Antibody variants against the UPF0235 protein I1E95_04230

The starting design is an antibody Fv modelled against helices and loops of the UPF0235 protein I1E95_04230 from Synechococcales. All structures and outcomes here are computed predictions, not measurements.

Starting design: VH: QITLKESGPTLVKPTQTLTLTCTFSGFSDNDVLVRISWIRQPPGKALEWLASISAFGNKYNNPSLKSRLTVTKDTSKNQVVLTMTNMDPVDTATYYCARWDPLPGRGHRFDIWGQGTLVTVSS VL: DIQMTQSPSSLSTSVGDRVTITCRASQDIDNYLAWYQQKPGKAPKLLIYAADRLQSGVASRFSGSGSGTDFTFTISSLQPEDVATYFCQQNYRLPLTFGQGTKLEIK

Target: MTASESIALWIQPRSRRNEVVGLRDDAVVIRLTAQPVEGAANEALQRFIAERLGVAASRVALVRGQSSRRKWIAVEGFSVDEVRCALLGLRGRQK

Structure prediction before any mutation:
């Protein structure tokens, strides 16, 4: 796995709903309803990402930041740019 | 009206390289979730996924064949090209291109298929 | 790789009969399963996705059910035009894999 295959996220746990907020320092900001307990938040994140991309949660790997609010994920069969565009609702190609 | 059409040789000799072209129309190749894929079917046998390519040109090959496969795209012509090296009689099959279109929250599927092209590999 | 095994391999039945075809995955694939119809000499046509969702434009006599490892495809009342081979396909993980098919004929 190369550096270009993981996307940086900034996680805001204990929110009212799961949602993508926007960008912060080149990381995608995601709100999660899950408690800030490491396993619960990580699992909720993987499910949320998977749902947004239409893939199984098993295809979403938490590469770095298991115990941090700054996390890096990779999605089997997707590049960083594809994941970023999909999460931000930018279904069109970014140039 | 969405279409996919395969083109290329119908007869190839063993050890030669196969080049097939999928020409598509009726949708924009700019949806980051959509893939154009190659799938083959030997006569009387199961379908086998070969490769996919995204709007950004990212490639995903079947590991069992990955050293033999190259998939590329020419966005100016709405074409995806499959190259498969060192052809053997066991590679005789109908080759399809198909669109993989994931639906957020609903799963994904091969929703549009080309008519297929039979490629025979023989001496 | 995830293997998809279909049963039966072939089936001959009468117009109007209920047809049931099963598909088993070698591991849990949740509901990431599709069913395709392939008539002789034609490309596959998508019928069912996400295990139980009917594709737009597909007749309501076709249905799917199941999750995990065991899946069922049903034709509620067989029509003459349903003569075809039927395939399941998992899209849970790469590489994408297909069942070997069930050939359906009319008596």
């Amino acid at each position: 796995m190369t550096a270009s295959e993981s996307i940086a996220l900034w996680i805001q746990p204990r929110s009212r709903r799961n949602e993508v907020v926007g960008l912060r320092d080149d990381a995608v900001v995601i709100r999660l309803t899950a408690q800030p307990v490491e396993g619960a938040a990580n699992e909720a994140l993987q499910r949320f990402i998977a749902e947004r991309l239409g893939v199984a949660a098993s295809r979403v790997a938490l590469v770095r930041g298991q115990s941090s609010r700054r996390k890096w994920i990779a999605v089997e069969g997707f590049s960083v740019d594809e994941v970023r565009c999909a999460l931000l609702g930018l279904r069109g190609r970014q140039k | 009206q969405i279409t996919l059409k395969e083109s290329g040789p119908t007869l190839v000799k063993p050890t030669q390289t196969l080049t097939l072209t999928c020409t598509f129309s009726g949708f924009s190749d700019n949806d980051v979730l959509v893939r154009i894929s190659w799938i083959r079917q030997p006569p009387g046998k199961a379908l086998e996924w070969l490769a996919s390519i995204s709007a950004f040109g990212n490639k995903y090959n079947n590991p069992s064949l990955k050293s033999r496969l190259t998939v590329t795209k020419d966005t100016s012509k709405n074409q995806v090209v499959l190259t498969m090296t060192n052809m053997d009689p066991v590679d005789t099959a109908t080759y399809y291109c198909a669109r993989w279109d994931p639906l957020p929250g609903r799963g994904h599927r091969f929703d549009i298929w080309g008519q297929g092209t039979l490629v025979t590999v023989s001496s | 790789d995830i293997q998809m095994t279909q049963s039966p391999s072939s089936l001959s039945t009468s117009v109007g009969d209920r047809v049931t075809i099963t598909c088993r995955a070698s591991q849990d694939i949740d509901n990431y399963l599709a069913w395709y119809q392939q008539k002789p000499g034609k490309a596959p046509k998508l019928l069912i996705y996400a295990a139980d969702r009917l594709q737009s434009g597909v007749a309501s006599r076709f249905s799917g059910s199941g999750s995990g490892t065991d899946f069922t495809f049903t034709i509620s009342s067989l029509q003459p035009e349903d003569v075809a081979t039927y395939f399941c396909q998992q899209n849970y993980r790469l590489p994408l894999t297909f069942g070997q098919g069930t050939k359906l004929e009319i008596k």

H: and L: mark the antibody's heavy and light chains, each numbered sequentially, and residues without a prefix belong to the target. H:Arg35 forms a salt bridge with Glu82, which also takes hydrogen bonds from H:Ser54, H:Asn58 and H:Tyr60. H:Val32 and H:Phe56 rest against the helix bearing Glu82 and Cys85. L:Tyr32 and L:Tyr92 meet Ala56, while salt bridges join H:Asp31 to Arg91 and L:Arg93 to Glu76. Each variant is made from the working design, the best so far, and compared with it.

Variant 1. Do aspartate in place of H:Ser28 and valine in place of L:Pro95 reduce predicted binding? Result: No, they greatly increase it. Neither position holds a steady target contact before or after, so any effect is probably indirect. Elsewhere, H:Val32 gains packing against Arg91, and H:Tyr60 reaches Phe78 and the Ser79 backbone. Both mutations enter the working design.

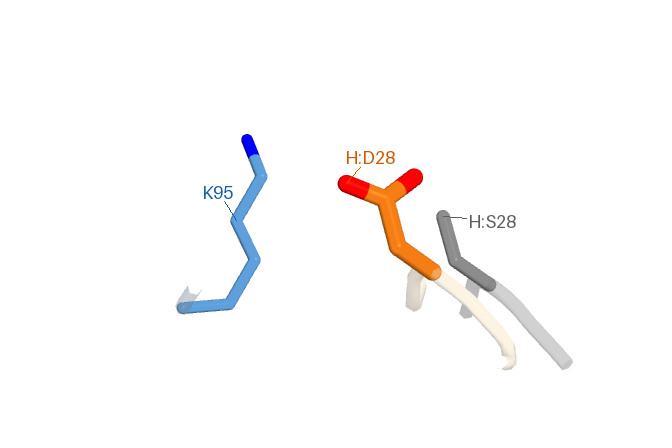
Aspartate in place of H:Ser28 is shown with Lys95, with the old side chain gray, the new one orange and the target blue. Throughout, dashed lines are the polar contacts of just the one model drawn; the discussion ignores those that don't recur across predictions.

Variant 2. Are phenylalanine in place of H:Val32 and tryptophan in place of H:His108 tolerated without loss of predicted affinity? Result: No, it falls. H:Phe32 trades contact with Glu82 for Leu90. H:Trp108 gains Phe78 but gives up Val55 and a hydrogen bond to the Gly54 backbone. H:Asn58 also loses its bond to Glu82. Either larger ring could be responsible, and the pair is dropped.

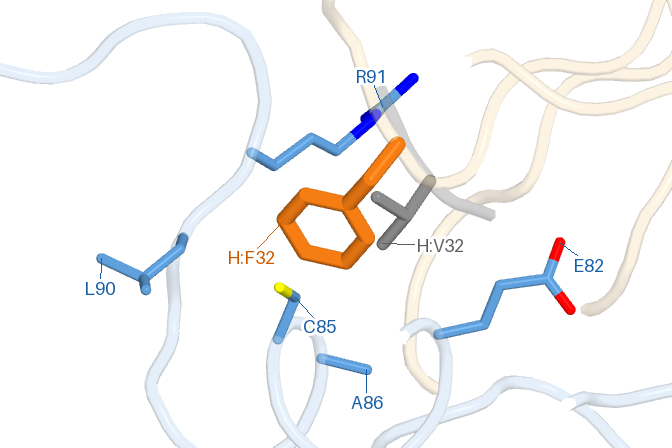
Phenylalanine in place of H:Val32 is shown with Glu82, Cys85, Ala86, Leu90 and Arg91.

Variant 3. Do arginine in place of H:Gly105 and leucine in place of L:Tyr32 leave modelled binding better or worse? Result: Worse. The glycine's backbone hydrogen bond to Glu51 disappears, and arginine only grazes that residue. Leucine keeps Ala56 but loses the tyrosine's packing and hydrogen bond at Val55. Either loss may matter, and neither mutation is kept.

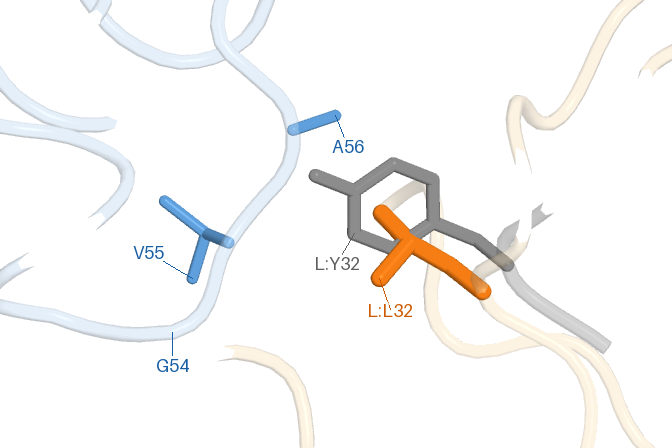
Leucine in place of L:Tyr32 is shown with Gly54, Val55 and Ala56.

Variant 4. Do glutamine in place of H:Lys59, leucine in place of H:Pro102 and phenylalanine in place of L:Tyr32 reduce predicted binding? Result: No, they increase it. Where proline only brushes Leu53, H:Leu102 settles against Leu53 and Gly54. L:Phe32 keeps the ring's contacts with Val55 and Ala56 without the hydrogen bond, and neither residue at H:59 steadily touches the target. The added nonpolar packing is a plausible cause, though it is not isolated. All three are carried forward.

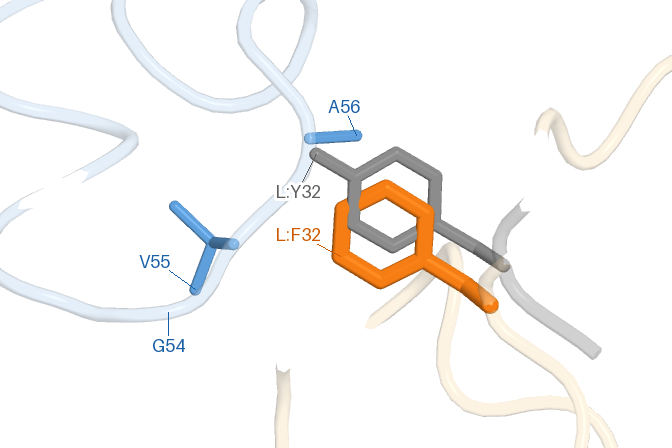
Phenylalanine in place of L:Tyr32 is shown with Gly54, Val55 and Ala56.

Variant 5. Is serine in place of H:Asp28 tolerated without loss of predicted affinity? Result: Yes, it is about unchanged. Neither side chain has a lasting target contact. This reversal suggests that the gain in variant 1 owes more to L:Val95. The working design keeps H:Asp28.

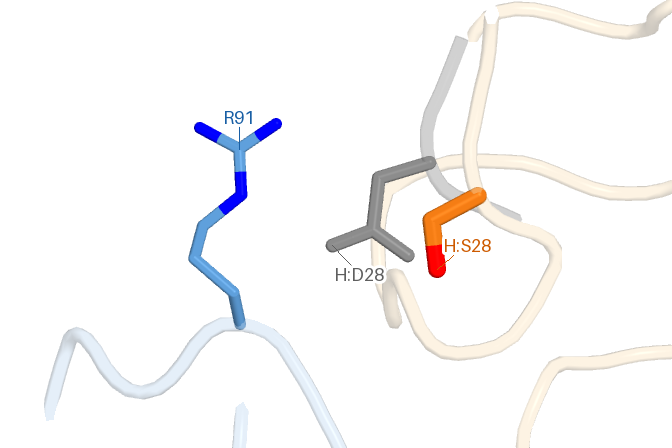
Serine in place of H:Asp28 is shown with Arg91.

Variant 6. Do asparagine in place of H:Asp28 and valine in place of L:Phe32 leave computed binding better or worse? Result: Neither; it looks about equal. The antibody shifts, with H:Asn28 meeting Gln94 and L:Val32 touching Gly54 instead of Val55 and Ala56. New packing by H:Asp31 and H:Leu33 may offset losses that include the bond from H:Ser54 to Glu82. The working design stands.

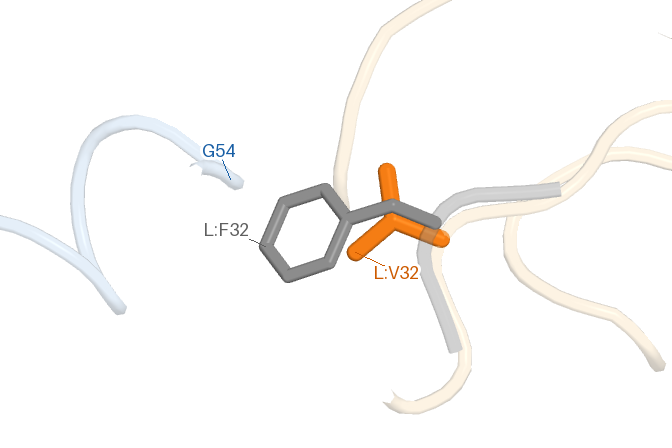
Valine in place of L:Phe32 is shown with Gly54, with the old binder laid onto the new pose.

Variant 7. Do leucine in place of H:Asn30 and glutamine in place of H:Tyr60 reduce predicted binding? Result: Yes, they reduce it. Leucine loses the asparagine's contact with Gly92 and hydrogen bond to the Arg93 backbone. Glutamine retains only Gly77, whereas tyrosine also covers Phe78 and Glu82 and bonds to Glu82 and the Ser79 backbone. Both mutations remove polar links as well as packing, so either could account for the decline. Neither is kept.

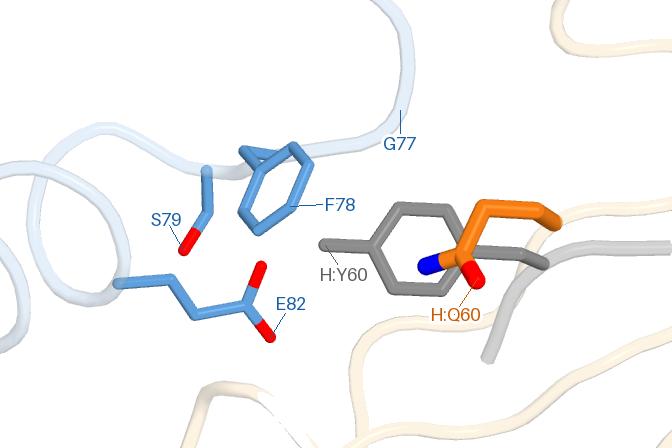
Glutamine in place of H:Tyr60 is shown with Gly77, Phe78, Ser79 and Glu82.

Variant 8. Are phenylalanine in place of H:Asn30, aspartate in place of L:Asn91 and asparagine in place of L:Arg93 tolerated without loss of modelled affinity? Result: No, some is lost. Neutral L:Asn93 cannot maintain the salt bridge to Glu76, and H:Phe30 forfeits the bond to the Arg93 backbone, both plausible costs. L:91 only skims Arg59 with either side chain, while H:Val32 loses several contacts. The variant is set aside.

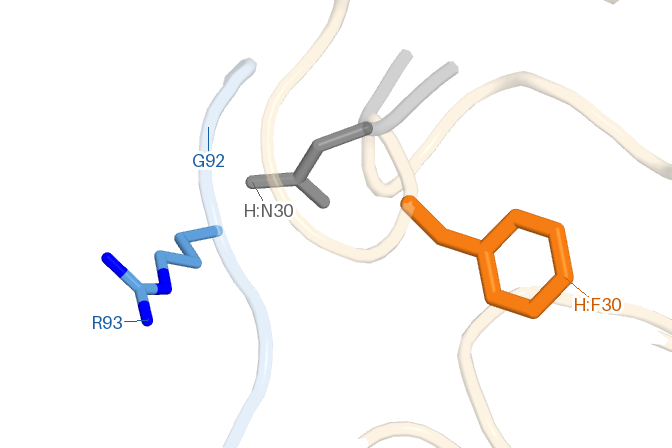
Phenylalanine in place of H:Asn30 is shown with Gly92 and Arg93.

Variant 9. Do aspartate in place of H:Asn30, phenylalanine in place of H:Arg35 and histidine in place of L:Tyr92 leave predicted binding better or worse? Result: Far worse. H:Phe35 lies against Phe78 but replaces neither the salt bridge to Glu82 nor the bond to the Gly77 backbone. H:Asp30 bonds through its backbone to Gly92 and releases Arg93, and L:His92 keeps Ala56 but loses the bond to Ser58. Depriving Glu82 of its charged partner may be the largest cost, though the effects cannot be separated. None is kept.

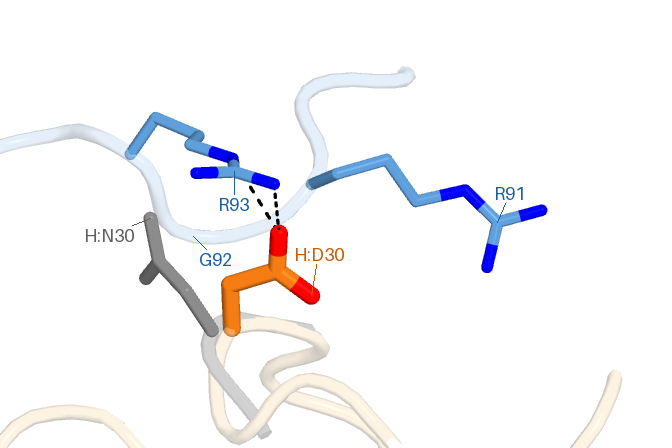
Aspartate in place of H:Asn30 is shown with Arg91, Gly92 and Arg93.

Variant 10. Do threonine in place of H:Gly57 and tyrosine in place of H:Leu102 reduce computed binding? Result: No, it holds about level. Tyrosine preserves the packing against Leu53 and Gly54 and adds a bond to the Glu51 backbone, while threonine loses a faint contact with Arg93. H:Val32 lets go of Arg91, so gains and losses may cancel. The working design is unchanged.

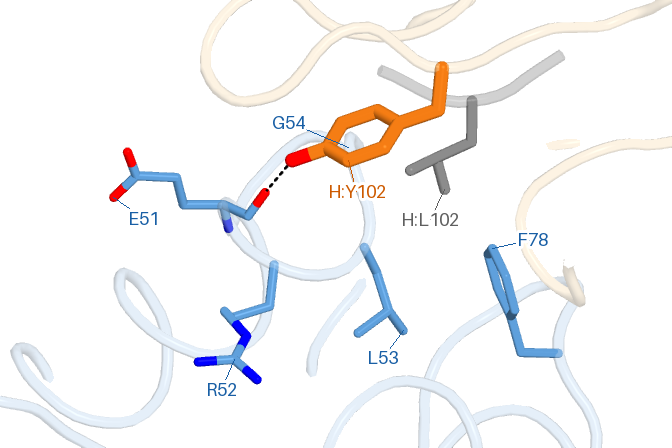
Tyrosine in place of H:Leu102 is shown with Glu51, Leu53, Gly54 and Phe78.

Variant 11. Are proline in place of H:Val32 and leucine in place of H:Arg35 tolerated without loss of predicted affinity? Result: No, it drops steeply. The antibody cannot be placed reliably, so there are no new contacts to read. Chemistry suggests two causes: proline lacks a backbone NH and may disrupt the valine's backbone pairing with Arg91, and leucine cannot form a salt bridge with Glu82. Both are discarded.

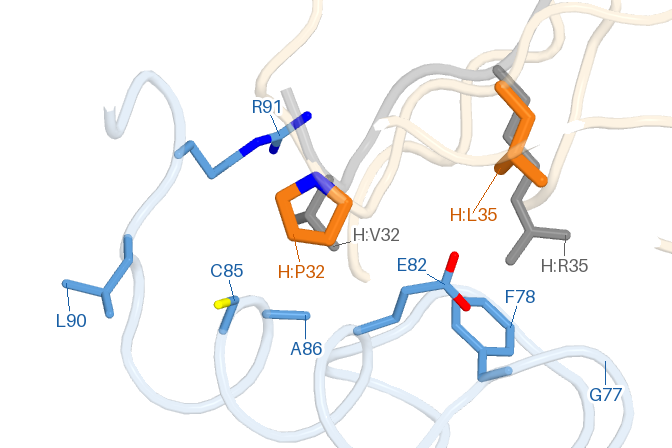
Proline in place of H:Val32 and leucine in place of H:Arg35 are shown with Gly77, Glu82, Cys85, Ala86 and Arg91.

Variant 12. Does tryptophan in place of H:His108 leave modelled binding better or worse? Result: Better. Like histidine, tryptophan bonds to the Leu53 backbone and touches Phe78, but it also covers Gly54. The larger ring probably helps by adding surface while retaining a hydrogen bond donor. This points to H:Phe32 as the liability in variant 2, although the background has since changed. H:Trp108 joins the working design.

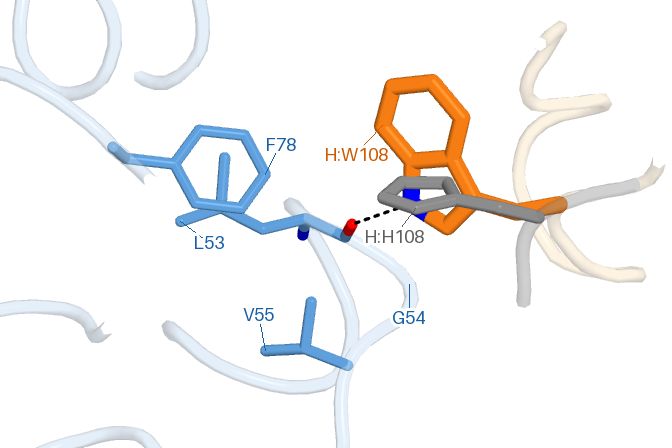
Tryptophan in place of H:His108 is shown with Leu53, Gly54, Val55 and Phe78.

Variant 13. Do threonine in place of H:Ser54, tyrosine in place of L:Phe32 and aspartate in place of L:Tyr92 reduce predicted binding? Result: Yes, they reduce it. H:Thr54 adds packing against Glu82, and L:Tyr32 adds a bond to the Val55 backbone. The short, charged L:Asp92, however, loses the ring's close fit with Ala56 and the bond to Ser58, which may outweigh those additions. None is carried forward.

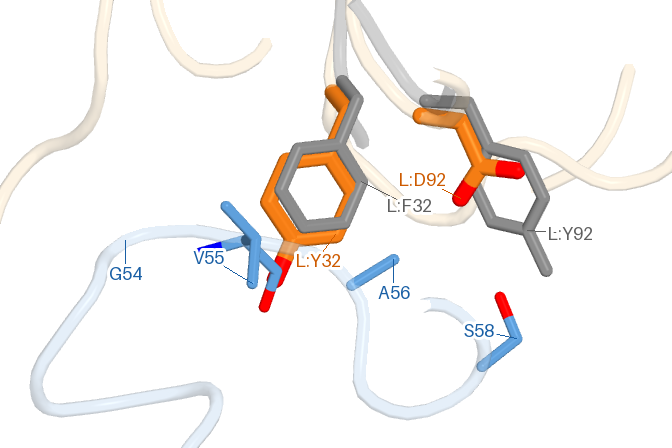
Tyrosine in place of L:Phe32 and aspartate in place of L:Tyr92 are shown with Gly54, Val55, Ala56 and Ser58.

Variant 14. Is threonine in place of H:Ser54, on its own, tolerated without loss of predicted affinity? Result: Yes, it stays about the same. Either hydroxyl bonds to Glu82. Threonine also presses against that residue while H:Tyr60 ceases to, apparently an even exchange. Serine stays.

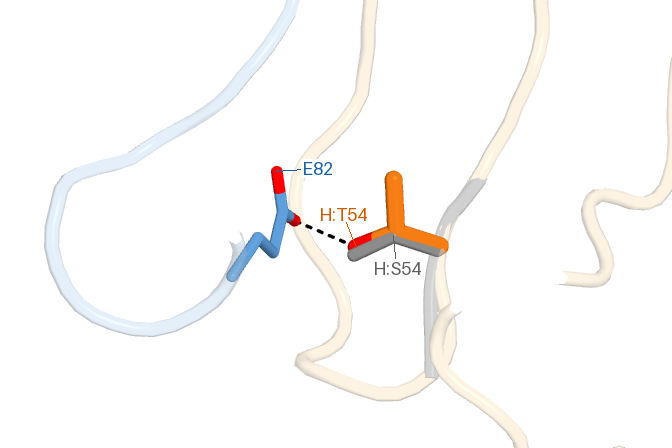
Threonine in place of H:Ser54 is shown with Glu82.

Variant 15. Do tyrosine in place of H:Phe56 and tryptophan in place of both L:Phe32 and L:Tyr92 leave computed binding better or worse? Result: Worse. H:Tyr56 touches the same residues as phenylalanine, and L:Trp32 adds Gly54. L:Trp92 keeps Ala56 but loses the bond to Ser58. That loss, or reduced packing at Arg91 and Glu76, may explain the decline. The working design stands.

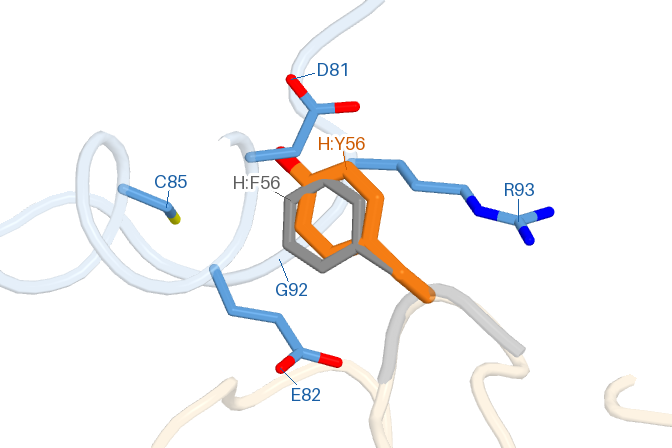
Tyrosine in place of H:Phe56 is shown with Asp81, Glu82, Cys85, Gly92 and Arg93.

Variant 16. Does tyrosine in place of L:Phe32 reduce predicted binding? Result: No, it holds about level. Both rings cover Val55 and Ala56, and tyrosine's added bonds to their backbones bring no clear benefit, so phenylalanine stays. Together with variant 14, this implicates L:Asp92 in the decline of variant 13.

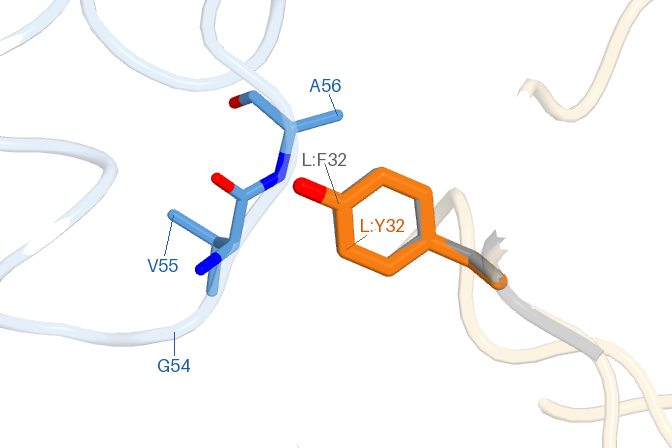
Tyrosine in place of L:Phe32 is shown with Gly54, Val55 and Ala56.

The best design overall is variant 12, which is predicted to bind far better than the start and has a confidently modelled interface. It carries H:Asp28, H:Gln59, H:Leu102, H:Trp108, L:Phe32 and L:Val95.

Final design: VH: QITLKESGPTLVKPTQTLTLTCTFSGFDDNDVLVRISWIRQPPGKALEWLASISAFGNQYNNPSLKSRLTVTKDTSKNQVVLTMTNMDPVDTATYYCARWDLLPGRGWRFDIWGQGTLVTVSS VL: DIQMTQSPSSLSTSVGDRVTITCRASQDIDNFLAWYQQKPGKAPKLLIYAADRLQSGVASRFSGSGSGTDFTFTISSLQPEDVATYFCQQNYRLVLTFGQGTKLEIK

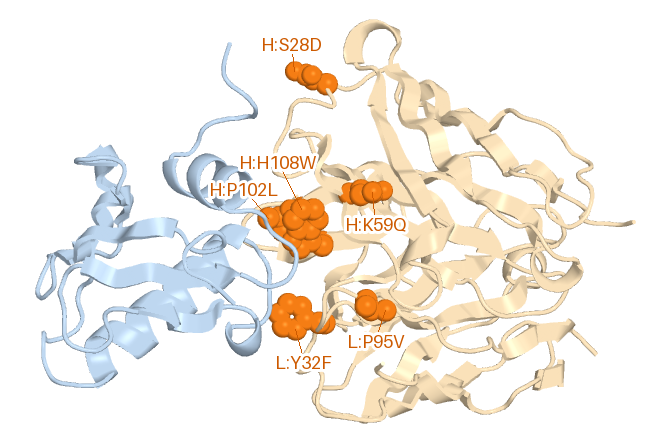
The final complex is shown with the target pale blue, the binder pale orange and the side chains that differ from the start as orange spheres.

The predictions favor a binder that surrounds Glu82 with a positive charge at H:35 and hydrogen bond donors at H:54, H:58 and H:60, with either serine or threonine serving at H:54. Compact H:Val32 and aromatic H:Phe56 cover the same helix, H:Asn30 holds the Arg93 backbone, and H:Asp31 and L:Arg93 supply opposite charges for Arg91 and Glu76.

From Leu53 to Ser58, they favor broad packing: leucine or tyrosine at H:102, tryptophan at H:108, phenylalanine or tyrosine at L:32, and a tyrosine at L:92 that reaches Ser58. Valine at L:95 seems to help indirectly. They argue most strongly against a nonpolar residue at H:35, and also against phenylalanine or proline at H:32 and against replacing H:Asn30, H:Tyr60, L:Tyr92 or L:Arg93, though each of these cautions rests on variants with more than one mutation.